The target is a DUF3127 domain-containing protein.

Target sequence: MKVNNPRHPHKCTVYRIIGEDSFSDGKKVILYEGICRKEGSTNLGTFKTDNVIKSDYLLSLPEIVEGILAGDLIDVTDRQGTFTQCMVTDSYAGNLGTTVYFNLAKN

Starting nanobody (both chains numbered sequentially): QVQLVESGGGLVQAGGSLRLSCAASGFTVYSNVIYWYRQAPGKEREWVAAISTRYDTTEYADSVKGRFTISRDNAKNTVYLQMNSLKPEDTAVYYCYVDRRDKYWGQGTQVTVSA

Predicted complex (target, then binder):
Amino acid sequence: MKVNNPRHPHKCTVYRIIGEDSFSDGKKVILYEGICRKEGSTNLGTFKTDNVIKSDYLLSLPEIVEGILAGDLIDVTDRQGTFTQCMVTDSYAGNLGTTVYFNLAKN
Amino acid sequence: QVQLVESGGGLVQAGGSLRLSCAASGFTVYSNVIYWYRQAPGKEREWVAAISTRYDTTEYADSVKGRFTISRDNAKNTVYLQMNSLKPEDTAVYYCYVDRRDKYWGQGTQVTVSA
């Protein structure tokens, strides 16, 4: 493993499935692929007008990646292993990079 | 203010080619996935192609794969759809589209393929 940026020691792919239906496999569109940091989220709940959004994890990306949406997917590898098809709940692209809130795939 | 402007549509005979352009403003295409959709008369709008402009990676609906090519010019903030071997079934209004929490559609450009 090559250590290029200790702030972002993990690797991930953030992607979207498009064009799927009952009889057609969807296509995988890559939104981001590269280094990241996966970490636990305290999940304060996004206090929208009527709902709390729970996210157990967040992903810090060192680049601005706009257009990541709830329902998009993440494969991420940290020191403990690889977690696939994790589901994005929200994202924010700011001046310092992108934060992507997500949960692990359901069992 | 996000804006998408399509151009390049027109009338063409079957077997011909057209190149559509989608000029973006108010955001950089590089950070986004850009889509082409089309809507034929009396039908629902359908997905045609997508490009992850950061990686220049592309996906196509099965009905156009091998005939259409989506591409980008990040310096011009523009996405293209090269349409070859056109068929009458490709007749539609073609839209470019980006979803950045709000859905942004261009005004569309008409493509008509005569037999």
């Amino acid at each position: 493993m090559k250590v290029n940026n200790p702030r972002h020691p993990h690797k991930c792919t953030v992607y979207r499935i498009i064009g799927e239906d009952s009889f057609s496999d969807g296509k995988k569109v890559i939104l981001y692929e590269g280094i990241c940091r996966k970490e636990g989220s305290t999940n304060l709940g996004t206090f929208k007008t009527d709902n709390v959004i729970k996210s157990d994890y967040l992903l810090s990306l060192p680049e601005i990646v706009e257009g990541i949406l709830a329902g998009d997917l993440i494969d991420v590898t940290d020191r403990q292993g690889t977690f696939t098809q994790c589901m994005v709940t929200d994202s924010y692209a700011g001046n310092l990079g992108t934060t992507v809130y997500f949960n692990l795939a359901k069992n | 203010q996000v804006q998408l402007v399509e151009s390049g549509g027109g009338l063409v005979q079957a077997g011909g080619s057209l190149r559509l352009s989608c000029a973006a403003s108010g955001f950089t295409v590089y950070s986004n996935v850009i889509y082409w959709y089309r809507q034929a008369p009396g039908k629902e709008r359908e997905w045609v192609a997508a490009i992850s402009t950061r990686y220049d990676t592309t996906e196509y609906a099965d009905s156009v794969k091998g005939r259409f090519t989506i591409s980008r010019d990040n310096a011009k903030n523009t996405v293209y759809l090269q349409m070859n071997s056109l068929k009458p079934e490709d007749t539609a209004v073609y839209y470019c589209y980006v979803d950045r929490r709000d859905k942004y559609w261009g005004q569309g450009t008409q493509v008509t393929v005569s037999a």

All structures and effects described here come from calculation, and none was measured experimentally.

Problem. The starting nanobody is the first template. Its F27 in CDR1 grazes target E66, and its S52 in CDR2 hydrogen-bonds to the backbone of target I30. What do F27S and S52Y do together?

Solution. They give a predicted loss, with no reliable binding pose. Tyrosine may crowd the target strand, but the two mutations cannot be separated here.

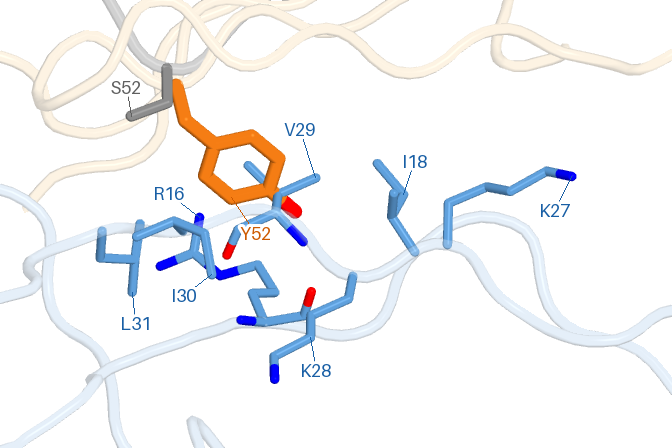
S52Y overlaid on the template's pose near target V29, I30 and L31, with the old side chain gray, the new one orange and target residues blue. Each close-up shows one of several predicted models, with close polar atoms joined by dashes; the discussion ignores those that don't recur across predictions.

Problem. Binder Y55 in CDR2 lies against target I30, L31 and Y32 and hydrogen-bonds to the E33 backbone. How does Y55Q fare?

Solution. The calculation disfavors it and leaves the pose uncertain. Glutamine can form hydrogen bonds, but probably cannot replace the ring's broad packing surface.

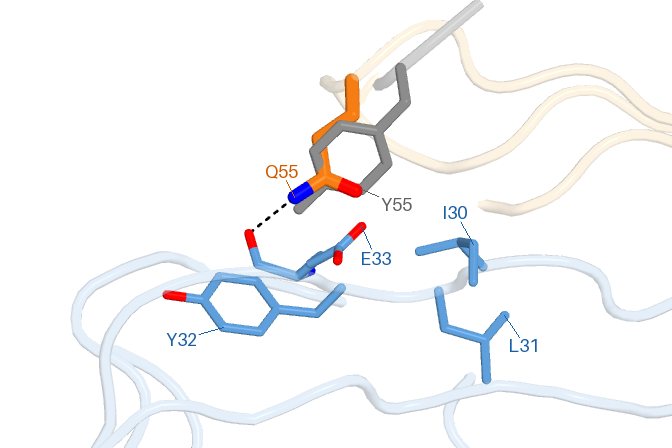
Y55Q beside target I30, L31, Y32 and E33.

Problem. Binder V33 in CDR1 rests on target V29 and L31. What follows from V33T combined with Y55H?

Solution. A large loss is predicted, and no trustworthy pose emerges. Both mutations bring more polar groups to hydrophobic contacts, so either could be responsible.

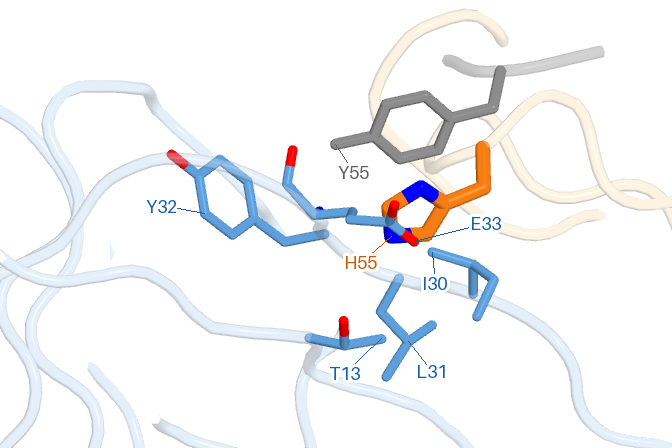
Y55H overlaid on the template's pose near target I30 to E33.

Problem. What happens when binder F27, with its marginal contact to target E66, changes alone in F27N?

Solution. The design is disfavored and cannot be placed reliably. So faint a contact does not explain this, though the phenylalanine may support the shape of CDR1.

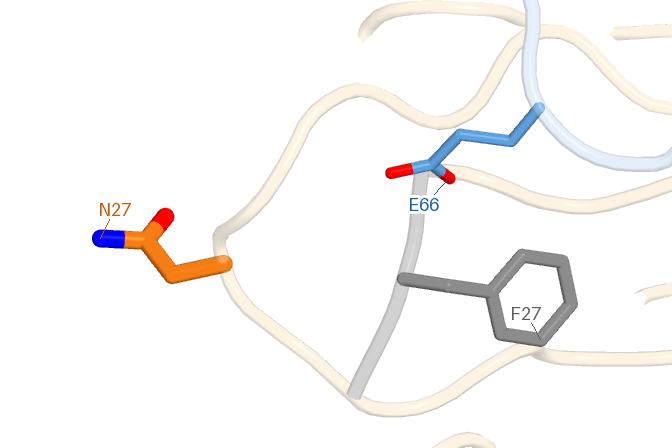
F27N overlaid on the template's pose near target E66.

Problem. V33A shortens the binder side chain that meets target V29 and L31. What is the effect?

Solution. This single mutation brings a large predicted loss and an unresolved pose. Alanine probably leaves a gap against the two hydrophobic residues.

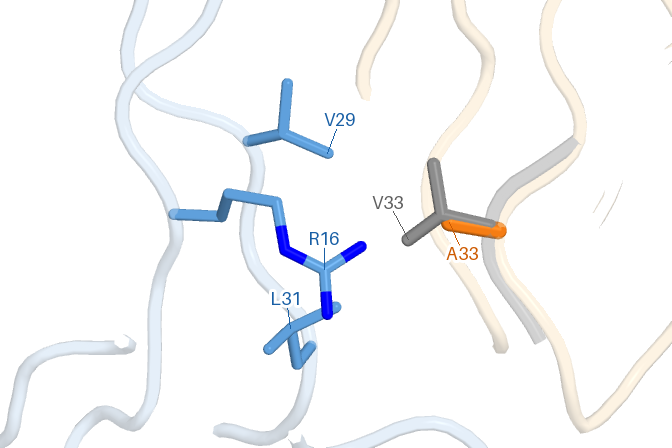
V33A overlaid on the template's pose near target R16, V29 and L31.

Problem. Binder R101 in CDR3 forms a salt bridge with target D90 and a hydrogen bond to the S91 backbone. How does R101T compare?

Solution. It is disfavored, with no dependable pose. Threonine is short and neutral, so it presumably supplies neither arginine's reach nor its charge pairing.

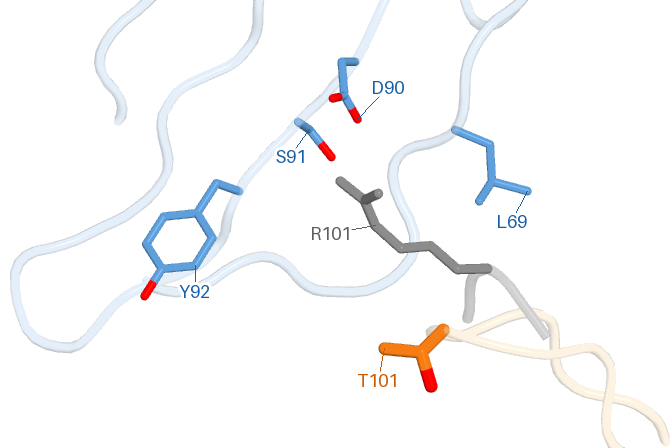
R101T overlaid on the template's pose near target D90 and S91.

Problem. Binder E59 in CDR2 packs against target K27 and V29. What does E59D do?

Solution. The result is a predicted loss and an uncertain pose. Since the charge is unchanged, the shorter side chain's reduced reach is the likelier cause.

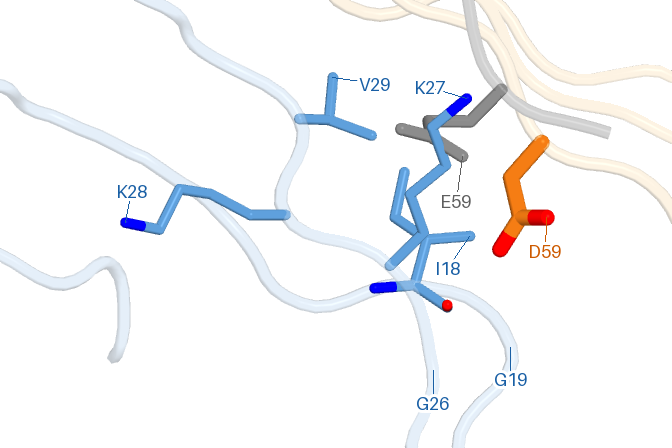
E59D near target K27, K28 and V29.

Problem. Binder R100 in CDR3 lies against target E66 and forms a salt bridge with it. What if R100Y accompanies R101T?

Solution. The calculation strongly disfavors the pair and settles on no pose. The loss exceeds that of R101T alone, suggesting that tyrosine fits poorly here, at least once R101 is gone.

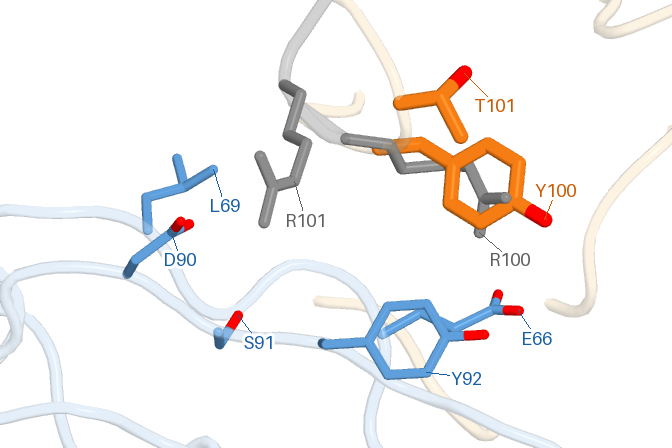
R100Y and R101T overlaid on the template's pose near target E66, L69 and D90.

Problem. Binder Y35 in CDR1 hydrogen-bonds to target R16 and contacts I18. How does Y35K fare?

Solution. The predicted loss is large, and the binder's placement is unreliable. Lysine would put a positive charge near target R16, which probably repels it.

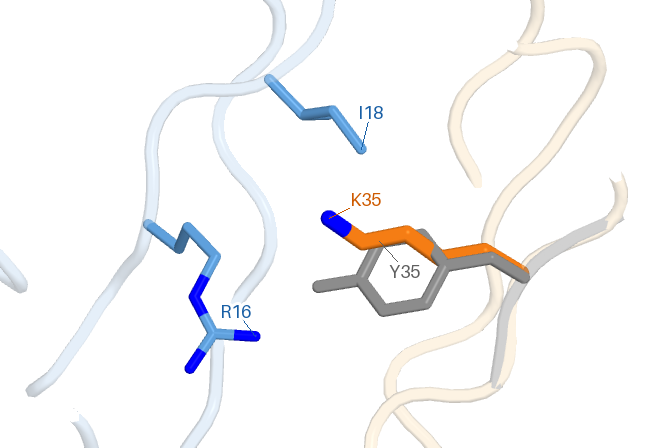
Y35K overlaid on the template's pose near target R16 and I18.

Problem. Y55W enlarges the binder's ring on target I30 to Y32, while R101H replaces the partner of target D90. What results?

Solution. Together they are disfavored, without a credible pose. Mostly neutral histidine is an unlikely substitute in a salt bridge, and tryptophan's own effect remains unknown.

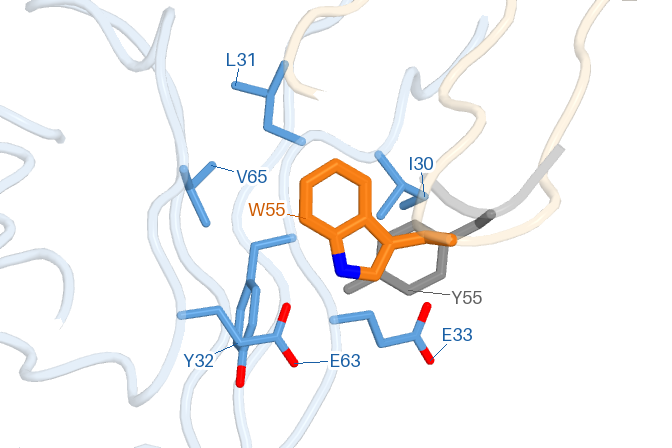
Y55W near target I30, L31, Y32 and E33.

Problem. S52G and Y55K replace the binder residues that hydrogen-bond to the target backbone at I30 and E33. What is their joint effect?

Solution. A loss is predicted, with the pose in doubt. Glycine offers no side chain for packing and lysine has no ring, so both may contribute.

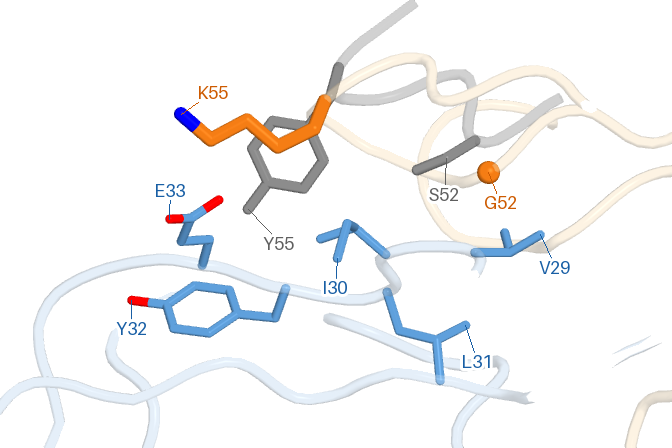
S52G and Y55K along target V29 to E33.

Problem. Binder R54 in CDR2 forms a salt bridge with target E63 and hydrogen-bonds to the I64 backbone. What does R54F do?

Solution. It is strongly disfavored, and no reliable pose is found. Phenylalanine can make neither interaction, which suggests that this site needs a charged, polar partner.

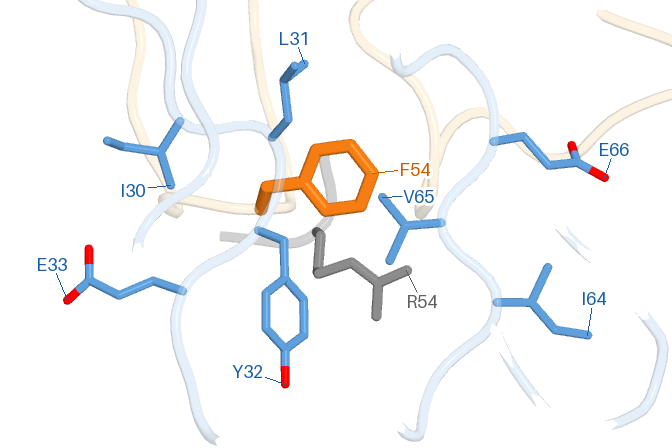
R54F overlaid on the template's pose near target I64, V65 and E66.

Problem. Binder Y35 meets target R16 and I18, Y55 meets I30 to E33, E59 meets K27 and V29, and R100 meets E66. How do Y35E, Y55A, E59L and R100N fare together?

Solution. They produce a predicted loss and no settled pose. Removing the Y55 ring is a plausible cause, but nothing isolates it.

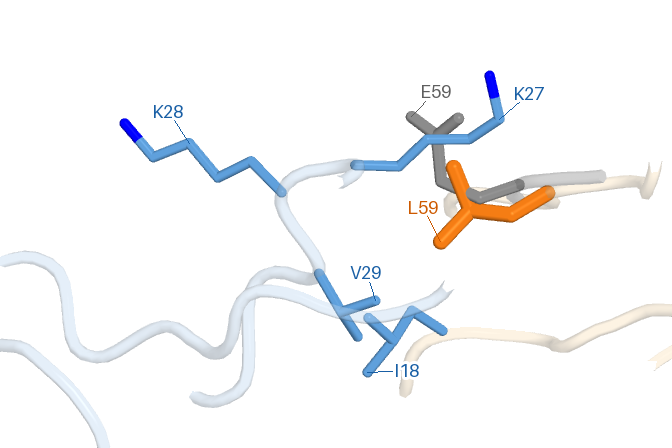
E59L near target I18, K27 and V29.

Problem. S52V replaces the binder hydroxyl that bonds to the backbone of target I30. What is the outcome?

Solution. It gives a large predicted gain and becomes the template. Binder V52 now packs against target V29 and L31. Covering these hydrophobic side chains with a compact branched group is apparently worth more than the hydrogen bond.

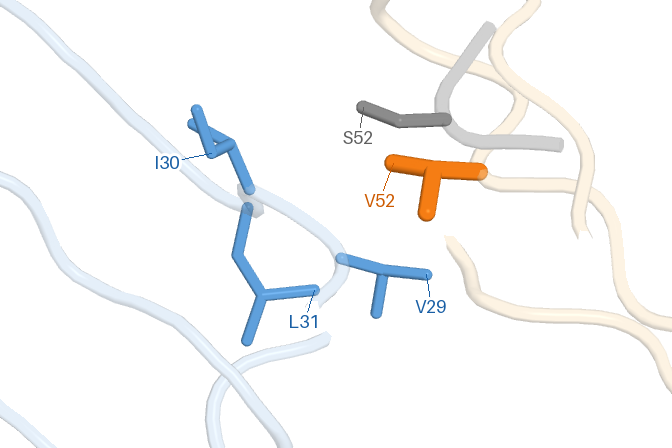
S52V beside target V29, I30 and L31.

Problem. Binder N32 in CDR1 brushes target E66 and G67, while Y35 engages target R16 and I18. What do N32L and Y35Q do?

Solution. The calculation favors the pair, and both enter the template. Binder L32 only grazes target G67, and Q35 only grazes I18. Binder S31 and R54 lose hydrogen bonds to the target backbone at E66 and I64, respectively, and V52 loses its packing on L31. These contacts do not explain the gain, and neither mutation can take sole credit.

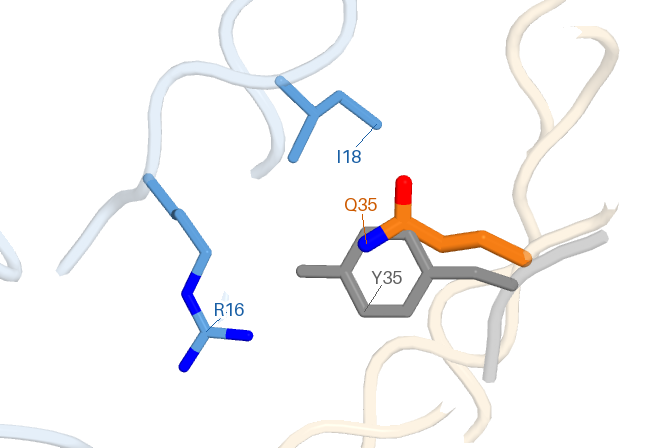
Y35Q near target R16 and I18.

Problem. Binder V33 now lightly touches target R16, I18, V29 and L31, and E59 rests on target K27. How do V33I and E59M fare?

Solution. A large loss is predicted despite added contacts. Binder I33 packs on target R16, V29 and L31, and M59 on K27 and V29. Binder S31 also meets target E66, and R54 regains its bond to I64. Crowding at position 33 or the missing negative charge near target K27 might outweigh these additions.

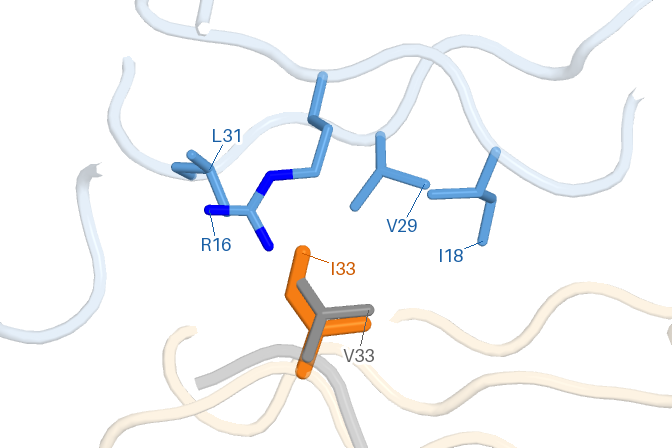
V33I among target R16, I18, V29 and L31.

Problem. Binder Y30 in CDR1 makes only a glancing contact with target E66. What does Y30V change?

Solution. The prediction is essentially unchanged, so the template stays. Valine makes no consistent target contact, and the ring apparently contributes little.

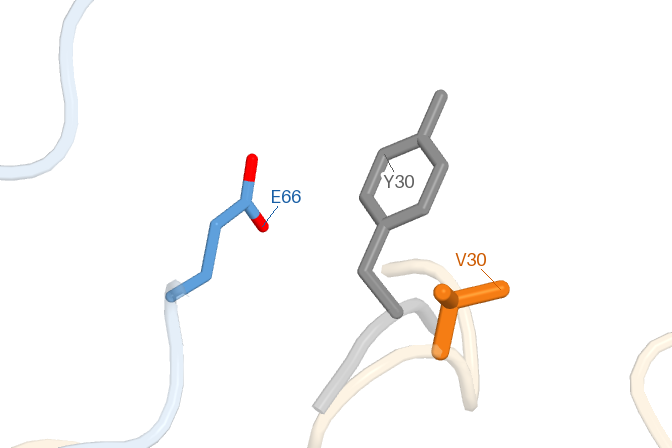
Y30V near target E66.

Problem. Binder S31 in CDR1 packs on target V65 and shares a backbone hydrogen bond with G67. Binder V33 and Q35 both skim target I18, and V52 rests on target V29. What follows from S31I, V33T, Q35Y and V52S?

Solution. The design is strongly disfavored and has no dependable pose. Undoing S52V probably costs something, and threonine may suit position 33 poorly, but their shares are unknown.

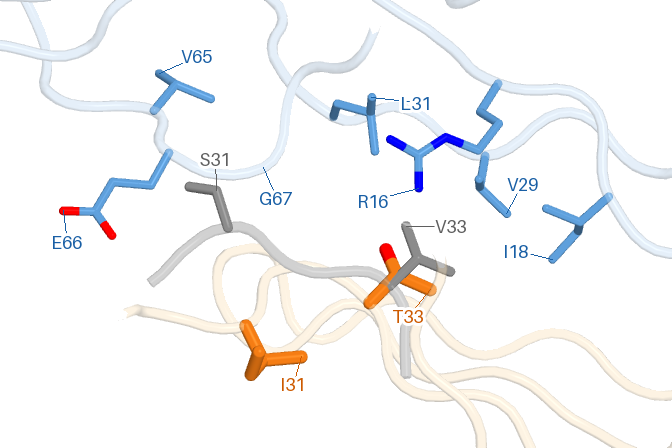
S31I and V33T overlaid on the template's pose near target V29, L31, V65 and G67.

Problem. Binder Y30 brushes target E66, S31 contacts V65 and G67, T57 in CDR2 has no lasting contact, and R100 now only skims E66 and L69. What do Y30V, S31I, T57S and R100Q do together?

Solution. They yield a predicted gain and form the new template. Binder Q100 packs on target G67, V30 grazes E66, and neither I31 nor S57 holds a contact. Binder V29 gains packing on target E66, and L32 on target L31 and V65. Binder K65 also no longer sits near the like charge of target K27. A better seating of CDR1 may explain the gain, though no single mutation is shown to cause it.

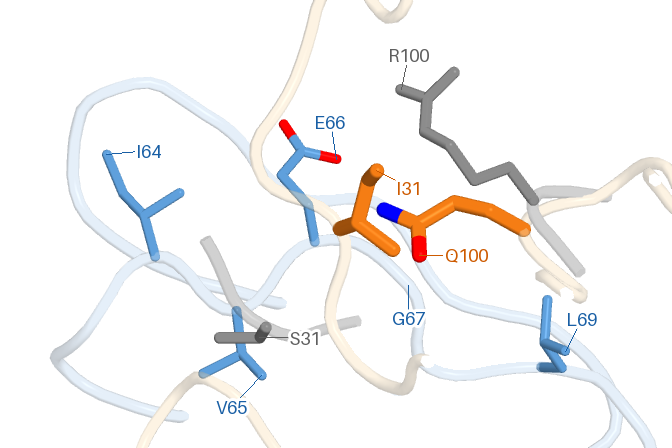
R100Q and S31I near target V65, E66, G67 and L69.

This last design is the best overall, with a confidently modelled interface and a large predicted gain over the start. It carries Y30V, S31I, N32L, Y35Q, S52V, T57S and R100Q.

Final sequence: QVQLVESGGGLVQAGGSLRLSCAASGFTVVILVIQWYRQAPGKEREWVAAIVTRYDSTEYADSVKGRFTISRDNAKNTVYLQMNSLKPEDTAVYYCYVDQRDKYWGQGTQVTVSA

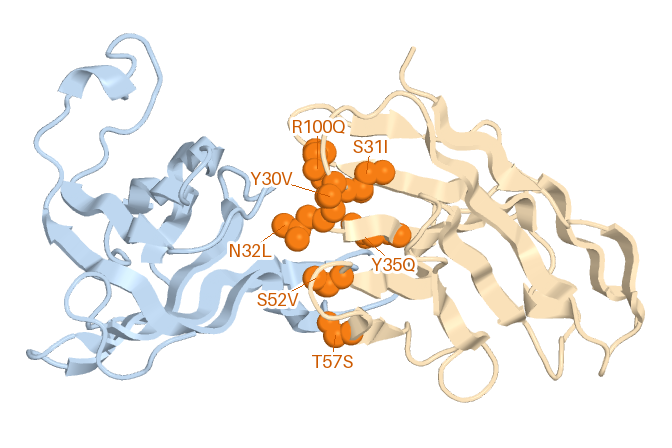
The final complex, with the target pale blue, the binder pale orange and side chains that differ from the start as orange spheres.

The predictions favor compact hydrophobic residues over target V29 and L31. Valine at binder position 52 is the clearest improvement, and valine is preferred at 33. Binder Y55 supplies an aromatic ring along the same strand. Binder L32 against target L31 and V65 to G67, Q35 on I18 and Q100 on G67 are favored only as parts of combinations.

Around this patch, the calculations favor keeping binder R54 for target E63, R101 for D90, and the longer acidic E59 beside K27. The modelled framework also contributes, with W47 on target I18, G19 and K27, and D62 paired with K27.

They argue against alanine at binder position 33, lysine at 35, replacing either salt-bridging arginine, and giving up the rings of Y55 or F27. Extra contacts alone do not ensure a predicted gain.